The target is a cholesterol transport system auxiliary component from Tepidamorphaceae, possibly just one domain of the full protein. The site combines a helix near its C-terminus with neighbouring strands and loops, and the binder is a 120-residue nanobody.

Target sequence: MLACVLMVGGCALGAKPAPATFDLAAPRSVPGSGSTSIQFAVTEPTVVGALNSERIVVRPAPAAITYLSGAQWSDRAPKLVQARLIDTFRNSGRVRSVGMPGGAVVNDIGLVTDLQDFHIDAQQGIAVVTIAVRIVSDQSGRVIASRTFTASTPISGSRAEDMVAALNASFDKVATDLVVWTLDRI

Starting nanobody: QVQLQESGGGLVQPGGSLRLSCTASESLDSLLFMGWYRQISGKERELVARIFIDVGKADYSDSVKGRFTITRDNTKNTVYLQMNSLKRGDTAVYYCNATSYRDDELRKIWGQGTQVTVSS

Modelled complex:
């Protein structure tokens, strides 16, 4: 039908602009001194489906989920967080070996992580980051230590840049505390 | 609470050797780390060597690598610090340390300290 051809043309012309793409930055330094010879891997965080994408999660109400329009992360959120946690360990200057699982390196322990919050809370006007971590022995499978880290940061404006900045500030606090806590225990 | 009983130490000439021992009042398996710190006169307490109990891997300060060796005997709940090629700069009070993780808290337990003197 000729009308379907016009509708197909309209659909092609209705293609959305590419979203603004944001990276996540790791803290450049971490307090503390000393080093560890422990070799370890940081797993990709487990997540719920809403966080398992490049989209930036917004909670307009406690039980509601939507996404920031016109903006996205540079990678799936759990992979991005994994990479930036590894970067934070490296920036500490206190580790000899840290990386992703599955390489040729034999690890002494694994850091098993769960990304519980990585979103904008629209009602409170804050960015929330929550990461749970377990230090797990590769030899025994025993959980050596575990803790959950959370931080929130007020959002300073209404643009995507302001929300990403607040998320990164909350991530900086969580990553710093997680790395300090971990390095005191390995 | 874990109690630590230290032994060893004393006076030795440069180039000599000493062995320190430290016995925990309970199984080493309940600990995260066990090891030795030292306090050189006029300085803050510094790590010498420690062992990560679950893994069995040791960390050493740069100043003692290749000269000191930390080992453990789980049947005796004891760690040993073999100190070889001793230098005058190793003169210090050596403190055994045990670190445990319980109820979301790190707890550090210290021995009374053992004097090591390296002099001719």
């Amino acid at each position: 039908m000729l009308a379907c051809v016009l509708m197909v043309g309209g659909c092609a012309l209705g293609a959305k602009p590419a979203p603004a793409t944001f990276d996540l930055a790791a803290p450049r330094s971490v307090p503390g001194s000393g080093s560890t010879s422990i070799q370890f891997a940081v797993t990709e965080p487990t997540v719920v489906g809403a966080l398992n994408s490049e989209r930036i999660v917004v909670r307009p109400a406690p039980a509601a989920i939507t996404y920031l329009s016109g903006a996205q992360w540079s990678d799936r959120a759990p992979k991005l967080v994994q990479a930036r946690l590894i970067d934070t360990f490296r920036n500490s200057g206190r580790v000899r070996s840290v990386g992703m699982p599955g390489g040729a390196v034999v690890n002494d322990i694994g850091l098993v992580t769960d990304l519980q919050d990585f979103h904008i809370d629209a009602q409170q006007g804050i960015a929330v980051v929550t990461i749970a971590v377990r230090i797990v022995s590769d030899q025994s499978g025993r959980v050596i230590a575990s803790r959950t880290f959370t931080a929130s940061t007020p959002i300073s404006g209404s643009r995507a840049e302001d929300m990403v900045a607040a998320l990164n500030a909350s991530f900086d606090k969580v990553a710093t505390d997680l790395v300090v806590w971990t390095l005191d225990r390995i | 609470q874990v109690q630590l009983q230290e032994s060893g130490g004393g006076l030795v000439q440069p180039g000599g050797s000493l062995r320190l021992s430290c016995t925990a009042s309970e199984s080493l398996d309940s600990l995260l780390f066990m090891g030795w710190y030292r306090q050189i006169s006029g300085k803050e307490r510094e790590l010498v060597a420690r062992i990560f109990i679950d893994v069995g891997k040791a960390d050493y300060s740069d100043s003692v690598k290749g000269r000191f060796t930390i080992t453990r005997d789980n049947t005796k709940n004891t760690v040993y610090l073999q100190m070889n090629s001793l230098k005058r700069g190793d003169t210090a009070v050596y403190y055994c340390n045990a670190t445990s993780y319980r109820d979301d808290e790190l707890r550090k337990i210290w021995g009374q300290g053992t004097q090591v003197t390296v002099s001719s």

Numbering runs sequentially along each chain, without an antibody scheme. All structures and binding changes here are computational predictions, not experimental observations.

Initially, the nanobody's CDR2 covers target residues Ser37, Ile38, Asp108, Ser137, Arg142 and Ile144. CDR1 rests on the target's Arg185 and Ile186, while CDR3 meets its helix at Trp181, Asp184 and Arg185. Every candidate is built on and compared with the baseline, meaning the best design so far.

The first candidate pairs Phe33Leu in CDR1 with Asp54His in CDR2, and computed binding drops sharply. Phe33 lies against the target's Arg185 and Ile186, while Asp54 hydrogen-bonds to target Ser137 and forms a salt bridge with Arg142. Losing the aromatic ring or the negative charge could each be costly, but the model cannot place this variant reliably, and the effects cannot be separated.

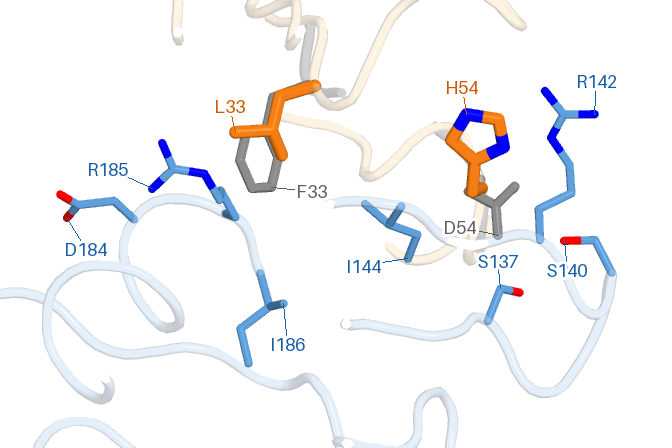
Phe33Leu and Asp54His near target Ser137, Arg142, Arg185 and Ile186, with old side chains gray, new ones orange and target residues blue. Only one of the repeated predictions is pictured each time, with dashes for its possible hydrogen bonds; some don't hold up in repeat predictions, and the text doesn't count them.

With Tyr101Arg and Leu106Asn, both in CDR3, the nanobody is far less likely to bind, by the model. Tyr101 touches the target's Ala145, Trp181 and Arg185 and hydrogen-bonds to the Ser146 backbone; Leu106 leans on its Asp184 and Arg185. No dependable complex emerges. A positive charge beside Arg185 and the loss of leucine's nonpolar surface are both plausible causes.

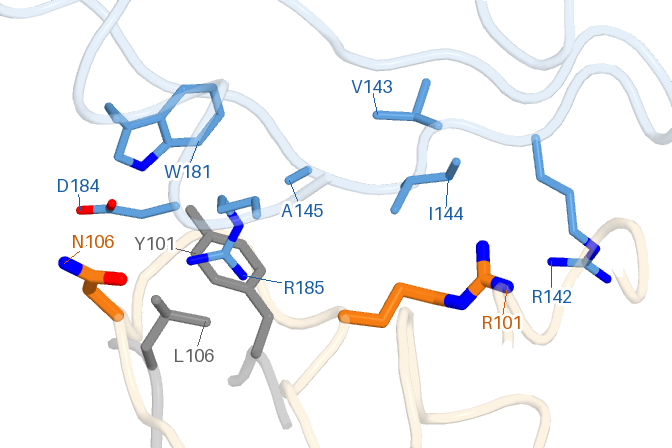
Tyr101Arg and Leu106Asn beside target Ala145, Trp181, Asp184 and Arg185.

Thr99Lys, in CDR3, sends computed binding steeply down. The threonine has no consistent contact with the target, and the lysine variant has no trustworthy docked structure, so the contacts leave this loss unexplained.

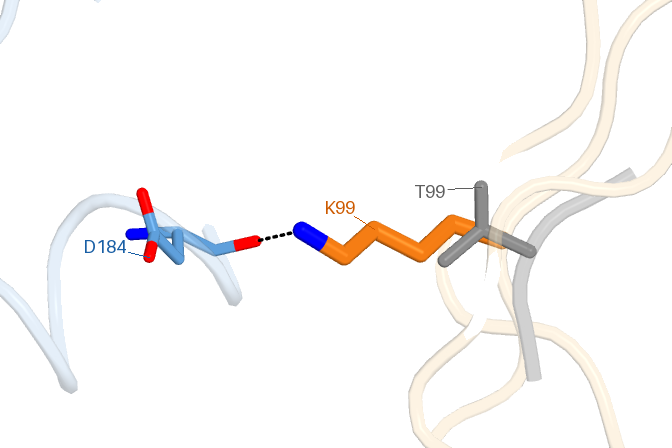
Thr99Lys near target Asp184.

Combining Asp59Thr in CDR2 with Tyr101Thr in CDR3 also lowers computed binding greatly. Asp59 hydrogen-bonds to both the backbone and side chain of target Ser37. A short, neutral threonine may replace neither that carboxylate nor the tyrosine's reach, though the binding geometry is too uncertain to tell which matters.

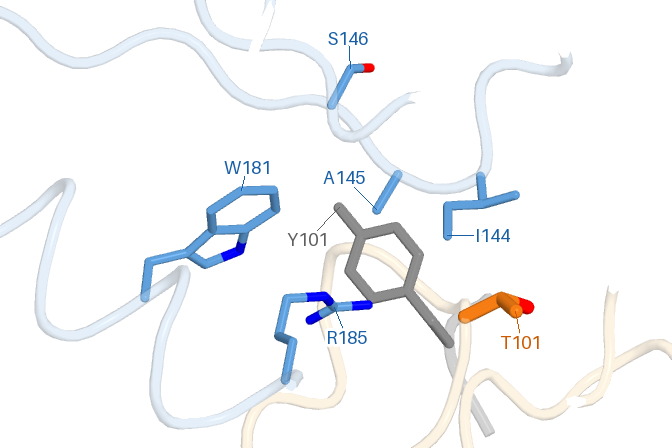
Tyr101Thr with target Ala145, Ser146, Trp181 and Arg185.

Tyr101Trp on its own makes binding much less likely, by the model. The position stays aromatic, yet no convincing arrangement is found. Perhaps the larger ring fits poorly among the target's Ala145, Trp181 and Arg185.

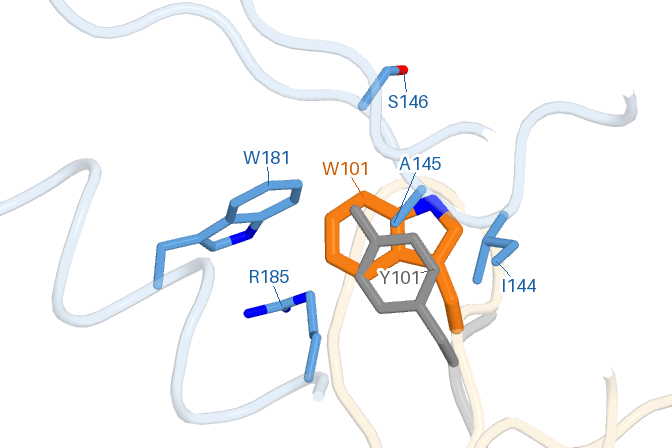
Tyr101Trp among target Ala145, Ser146, Trp181 and Arg185.

For Leu106Ile in CDR3, computed binding falls a long way. Isoleucine is similarly hydrophobic but branches closer to the backbone, which may spoil leucine's fit against target Asp184 and Arg185. That is conjecture, since the variant cannot be positioned with confidence.

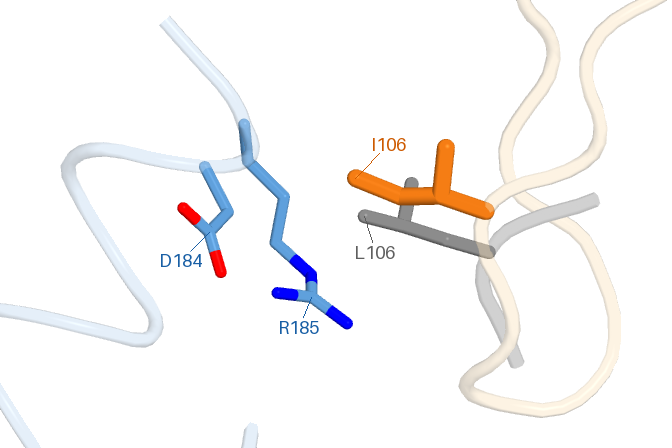
Leu106Ile next to target Asp184 and Arg185.

The next candidate carries Tyr101Asp, and computed binding goes up. The aspartate gives up the tyrosine's contacts with target Ala145, Ser146 and Trp181, but stays against Arg185 and forms a salt bridge with it. The nanobody's Asp104 also loses a backbone hydrogen bond to target Arg147. Charge pairing apparently outweighs these losses, and arginine, threonine and tryptophan could not supply it. Tyr101Asp enters the baseline.

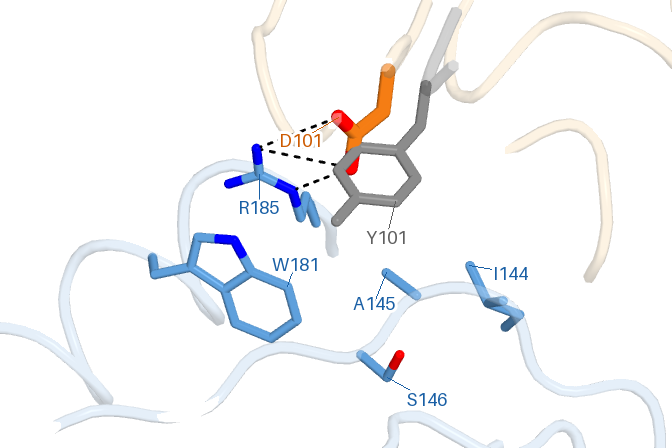
Tyr101Asp with target Ala145, Ser146, Trp181 and Arg185.

Val55Lys together with Ala58Thr, both in CDR2, leaves the nanobody far less likely to bind, by the model. Val55 sits against the target's Ile38 and Asp108, and the Ala58 backbone hydrogen-bonds to its Ser37. Lysine might seem a natural partner for Asp108, but the nanobody's Lys57 already fills that role. With no reliable complex, either substitution could be responsible.

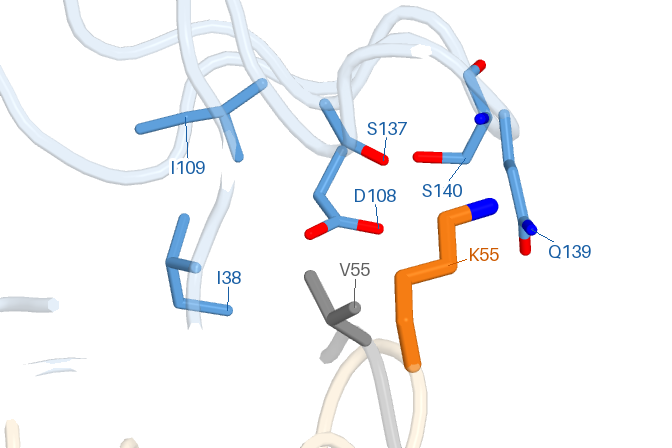
Val55Lys, overlaid on the earlier design's pose, near target Ile38, Asp108 and Ile109.

Lys108Arg in the nanobody's CDR3 leaves computed binding about level. Neither side chain engages the target steadily, and the charge is unchanged, so little difference would be expected. The baseline keeps lysine.

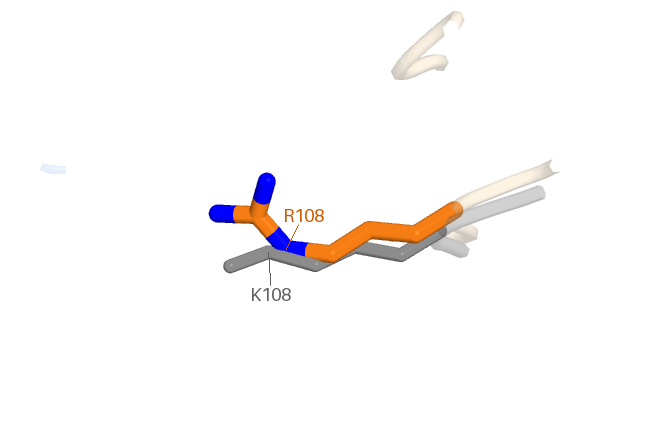
Lys108Arg, with no target residue close enough to be drawn.

When Phe52His in CDR2 is combined with Thr99Lys in CDR3, computed binding rises. His52 keeps the phenylalanine's packing on target Ile38 and Ile186, loses Ile144, and adds a hydrogen bond to the Arg185 backbone. Lys99 reaches the backbone of target Asp184, making a hydrogen bond where threonine had no lasting contact.

Both substitutions are carried forward, and neither can take sole credit. Thr99Lys alone was very unfavorable in the starting design, so its effect seems to depend on His52, Asp101 or both.

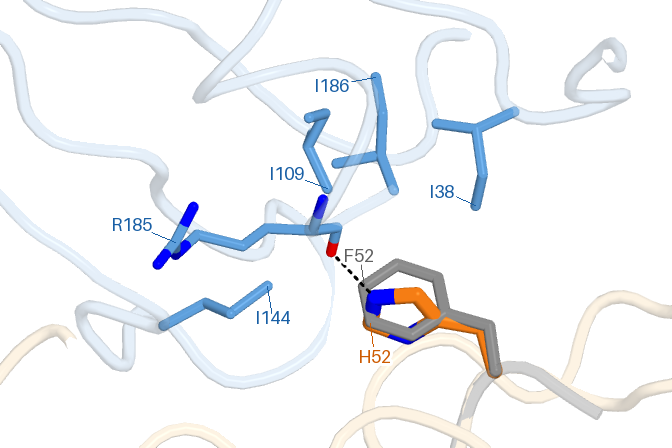
Phe52His beside target Ile38, Ile144, Arg185 and Ile186.

Asp29Val in CDR1 makes the nanobody about as likely to bind as the baseline, by the model. Either residue only grazes target Arg142, which suggests that the aspartate's charge contributes little from there. The substitution is not kept.

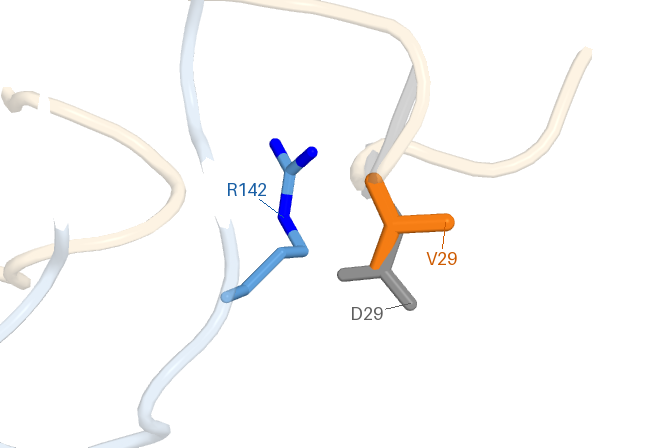
Asp29Val near target Arg142.

Another candidate joins Phe33Tyr in CDR1 to the CDR2 reversion His52Phe, and computed binding plunges. Phenylalanine at 52 cannot make histidine's side-chain hydrogen bond, while tyrosine adds a hydroxyl to the ring lying on target Arg185 and Ile186. Either could disturb this shared patch, but the predicted structure is too unsure to say.

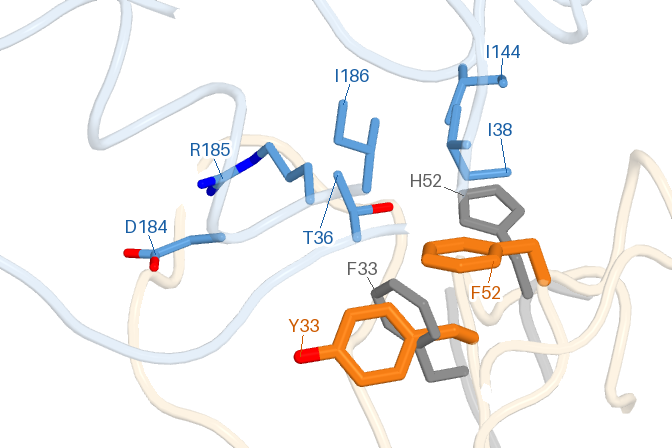
Phe33Tyr and His52Phe around target Ile38, Ile144, Arg185 and Ile186.

With Asp54Glu in CDR2, the nanobody is more likely to bind, by the model. Glutamate preserves the salt bridge with target Arg142, the hydrogen bond to Ser137 and the contact with Ile144. It also packs against Ser137 and hydrogen-bonds to Ser140, presumably thanks to its extra methylene. Framework residue Lys65 now lies near the target's like-charged Arg96, a possible cost, but Glu54 joins the baseline.

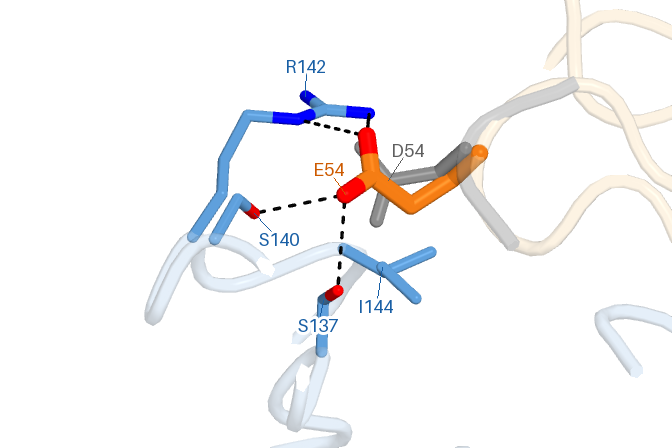
Asp54Glu among target Ser137, Ser140, Arg142 and Ile144.

Computed binding goes down with Val55Tyr in CDR2. Tyrosine retains valine's contacts with target Ile38 and Asp108 and extends to Ile109 and Ser137. However, the nanobody's Arg50 loses its hydrogen bond to the target's Ser35 backbone, and His52 switches its backbone partner from Arg185 to Ile186. The bulky ring seems to gain contact by displacing its neighbours, so valine stays.

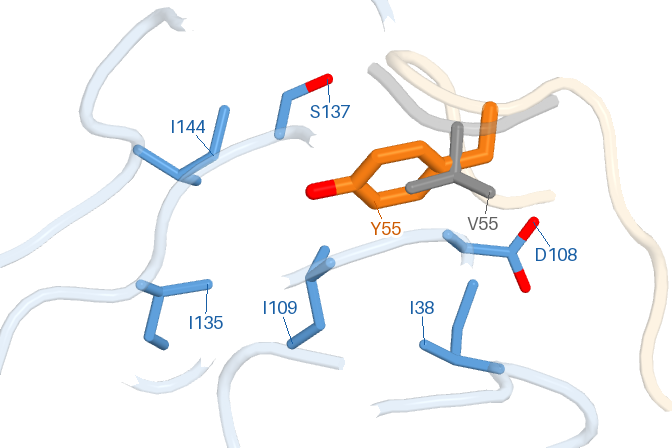
Val55Tyr against target Ile38, Asp108, Ile109 and Ser137.

Leu106Arg in CDR3 makes binding less likely, by the model. Leucine's packing on target Asp184 and Arg185 gives way to a positive charge close to Arg185. The nanobody's Asp104 also loses the hydrogen bond to target Trp181 and salt bridge with Arg185 that it has in the baseline. Repulsion and lost fit probably both contribute, and leucine is retained.

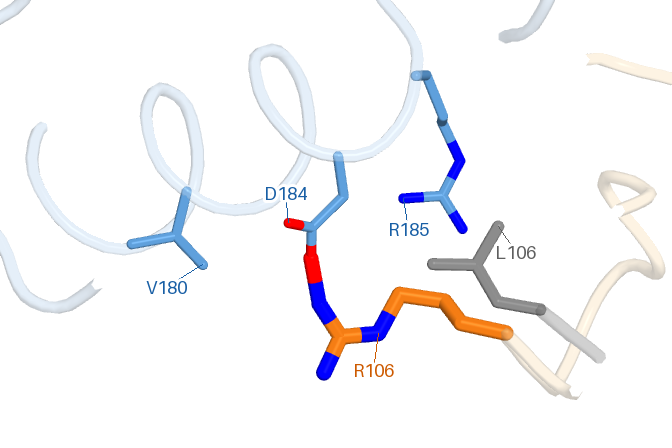
Leu106Arg by target Val180, Asp184 and Arg185.

His52Thr in CDR2 brings a large fall in computed binding. Threonine can form hydrogen bonds, but may be too short to reach the target's Arg185 backbone while covering Ile38 and Ile186 as histidine does. The model finds no secure placement to check this against, and His52 remains.

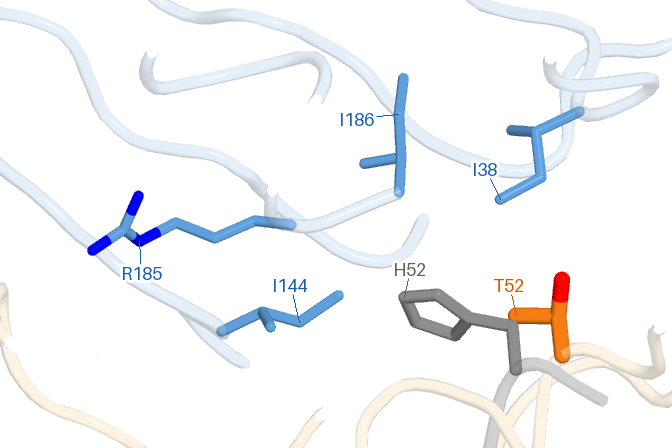
His52Thr near target Ile38, Ile144, Arg185 and Ile186.

The best design overall carries Phe52His, Asp54Glu, Thr99Lys and Tyr101Asp. By the model, it is far more likely to bind than the starting nanobody, and its interface is predicted with confidence.

Final nanobody: QVQLQESGGGLVQPGGSLRLSCTASESLDSLLFMGWYRQISGKERELVARIHIEVGKADYSDSVKGRFTITRDNTKNTVYLQMNSLKRGDTAVYYCNAKSDRDDELRKIWGQGTQVTVSS

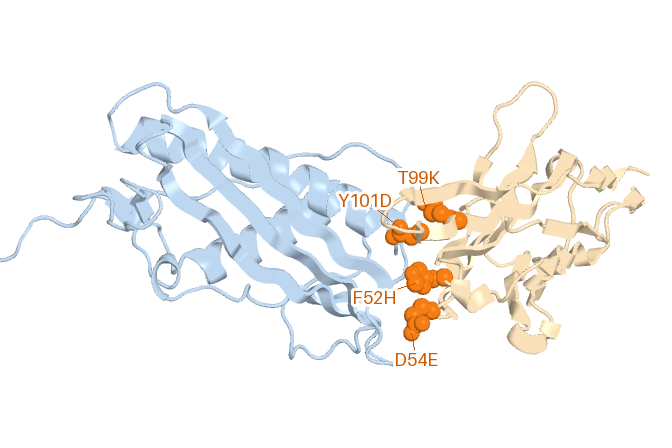
The final complex, with the target pale blue, the nanobody pale orange and side chains that differ from the start as orange spheres.

For this target, the predictions favor surrounding its Arg185 with acidic partners and closely fitting nonpolar side chains. The nanobody's Asp101 and Asp104 supply the charge, with Asp104 also engaging target Arg147 and Trp181, while Leu32, Phe33 and Leu106 supply the packing. A second acid belongs at binder position 54, where glutamate is preferred for reaching target Arg142, Ser137 and Ser140.

Around the target's Ile38 and Ile186, the model favors a compact Val55 and a ring at binder position 52. The best combination found pairs His52 with Lys99, each hydrogen-bonding to the backbone of the target helix. The nanobody's Arg50, Lys57, Ala58 and Asp59 hold the target's Ser35, Ser37, Asp108 and Ile186, though none was tested alone.

The predictions argue against arginine or isoleucine at binder position 106, tryptophan at 101, tyrosine at 55, threonine at 52, and adding Lys99 to the otherwise unchanged starting design. The substitutions tried at binder positions 29 and 108, which have little or no contact with the target, make no clear difference.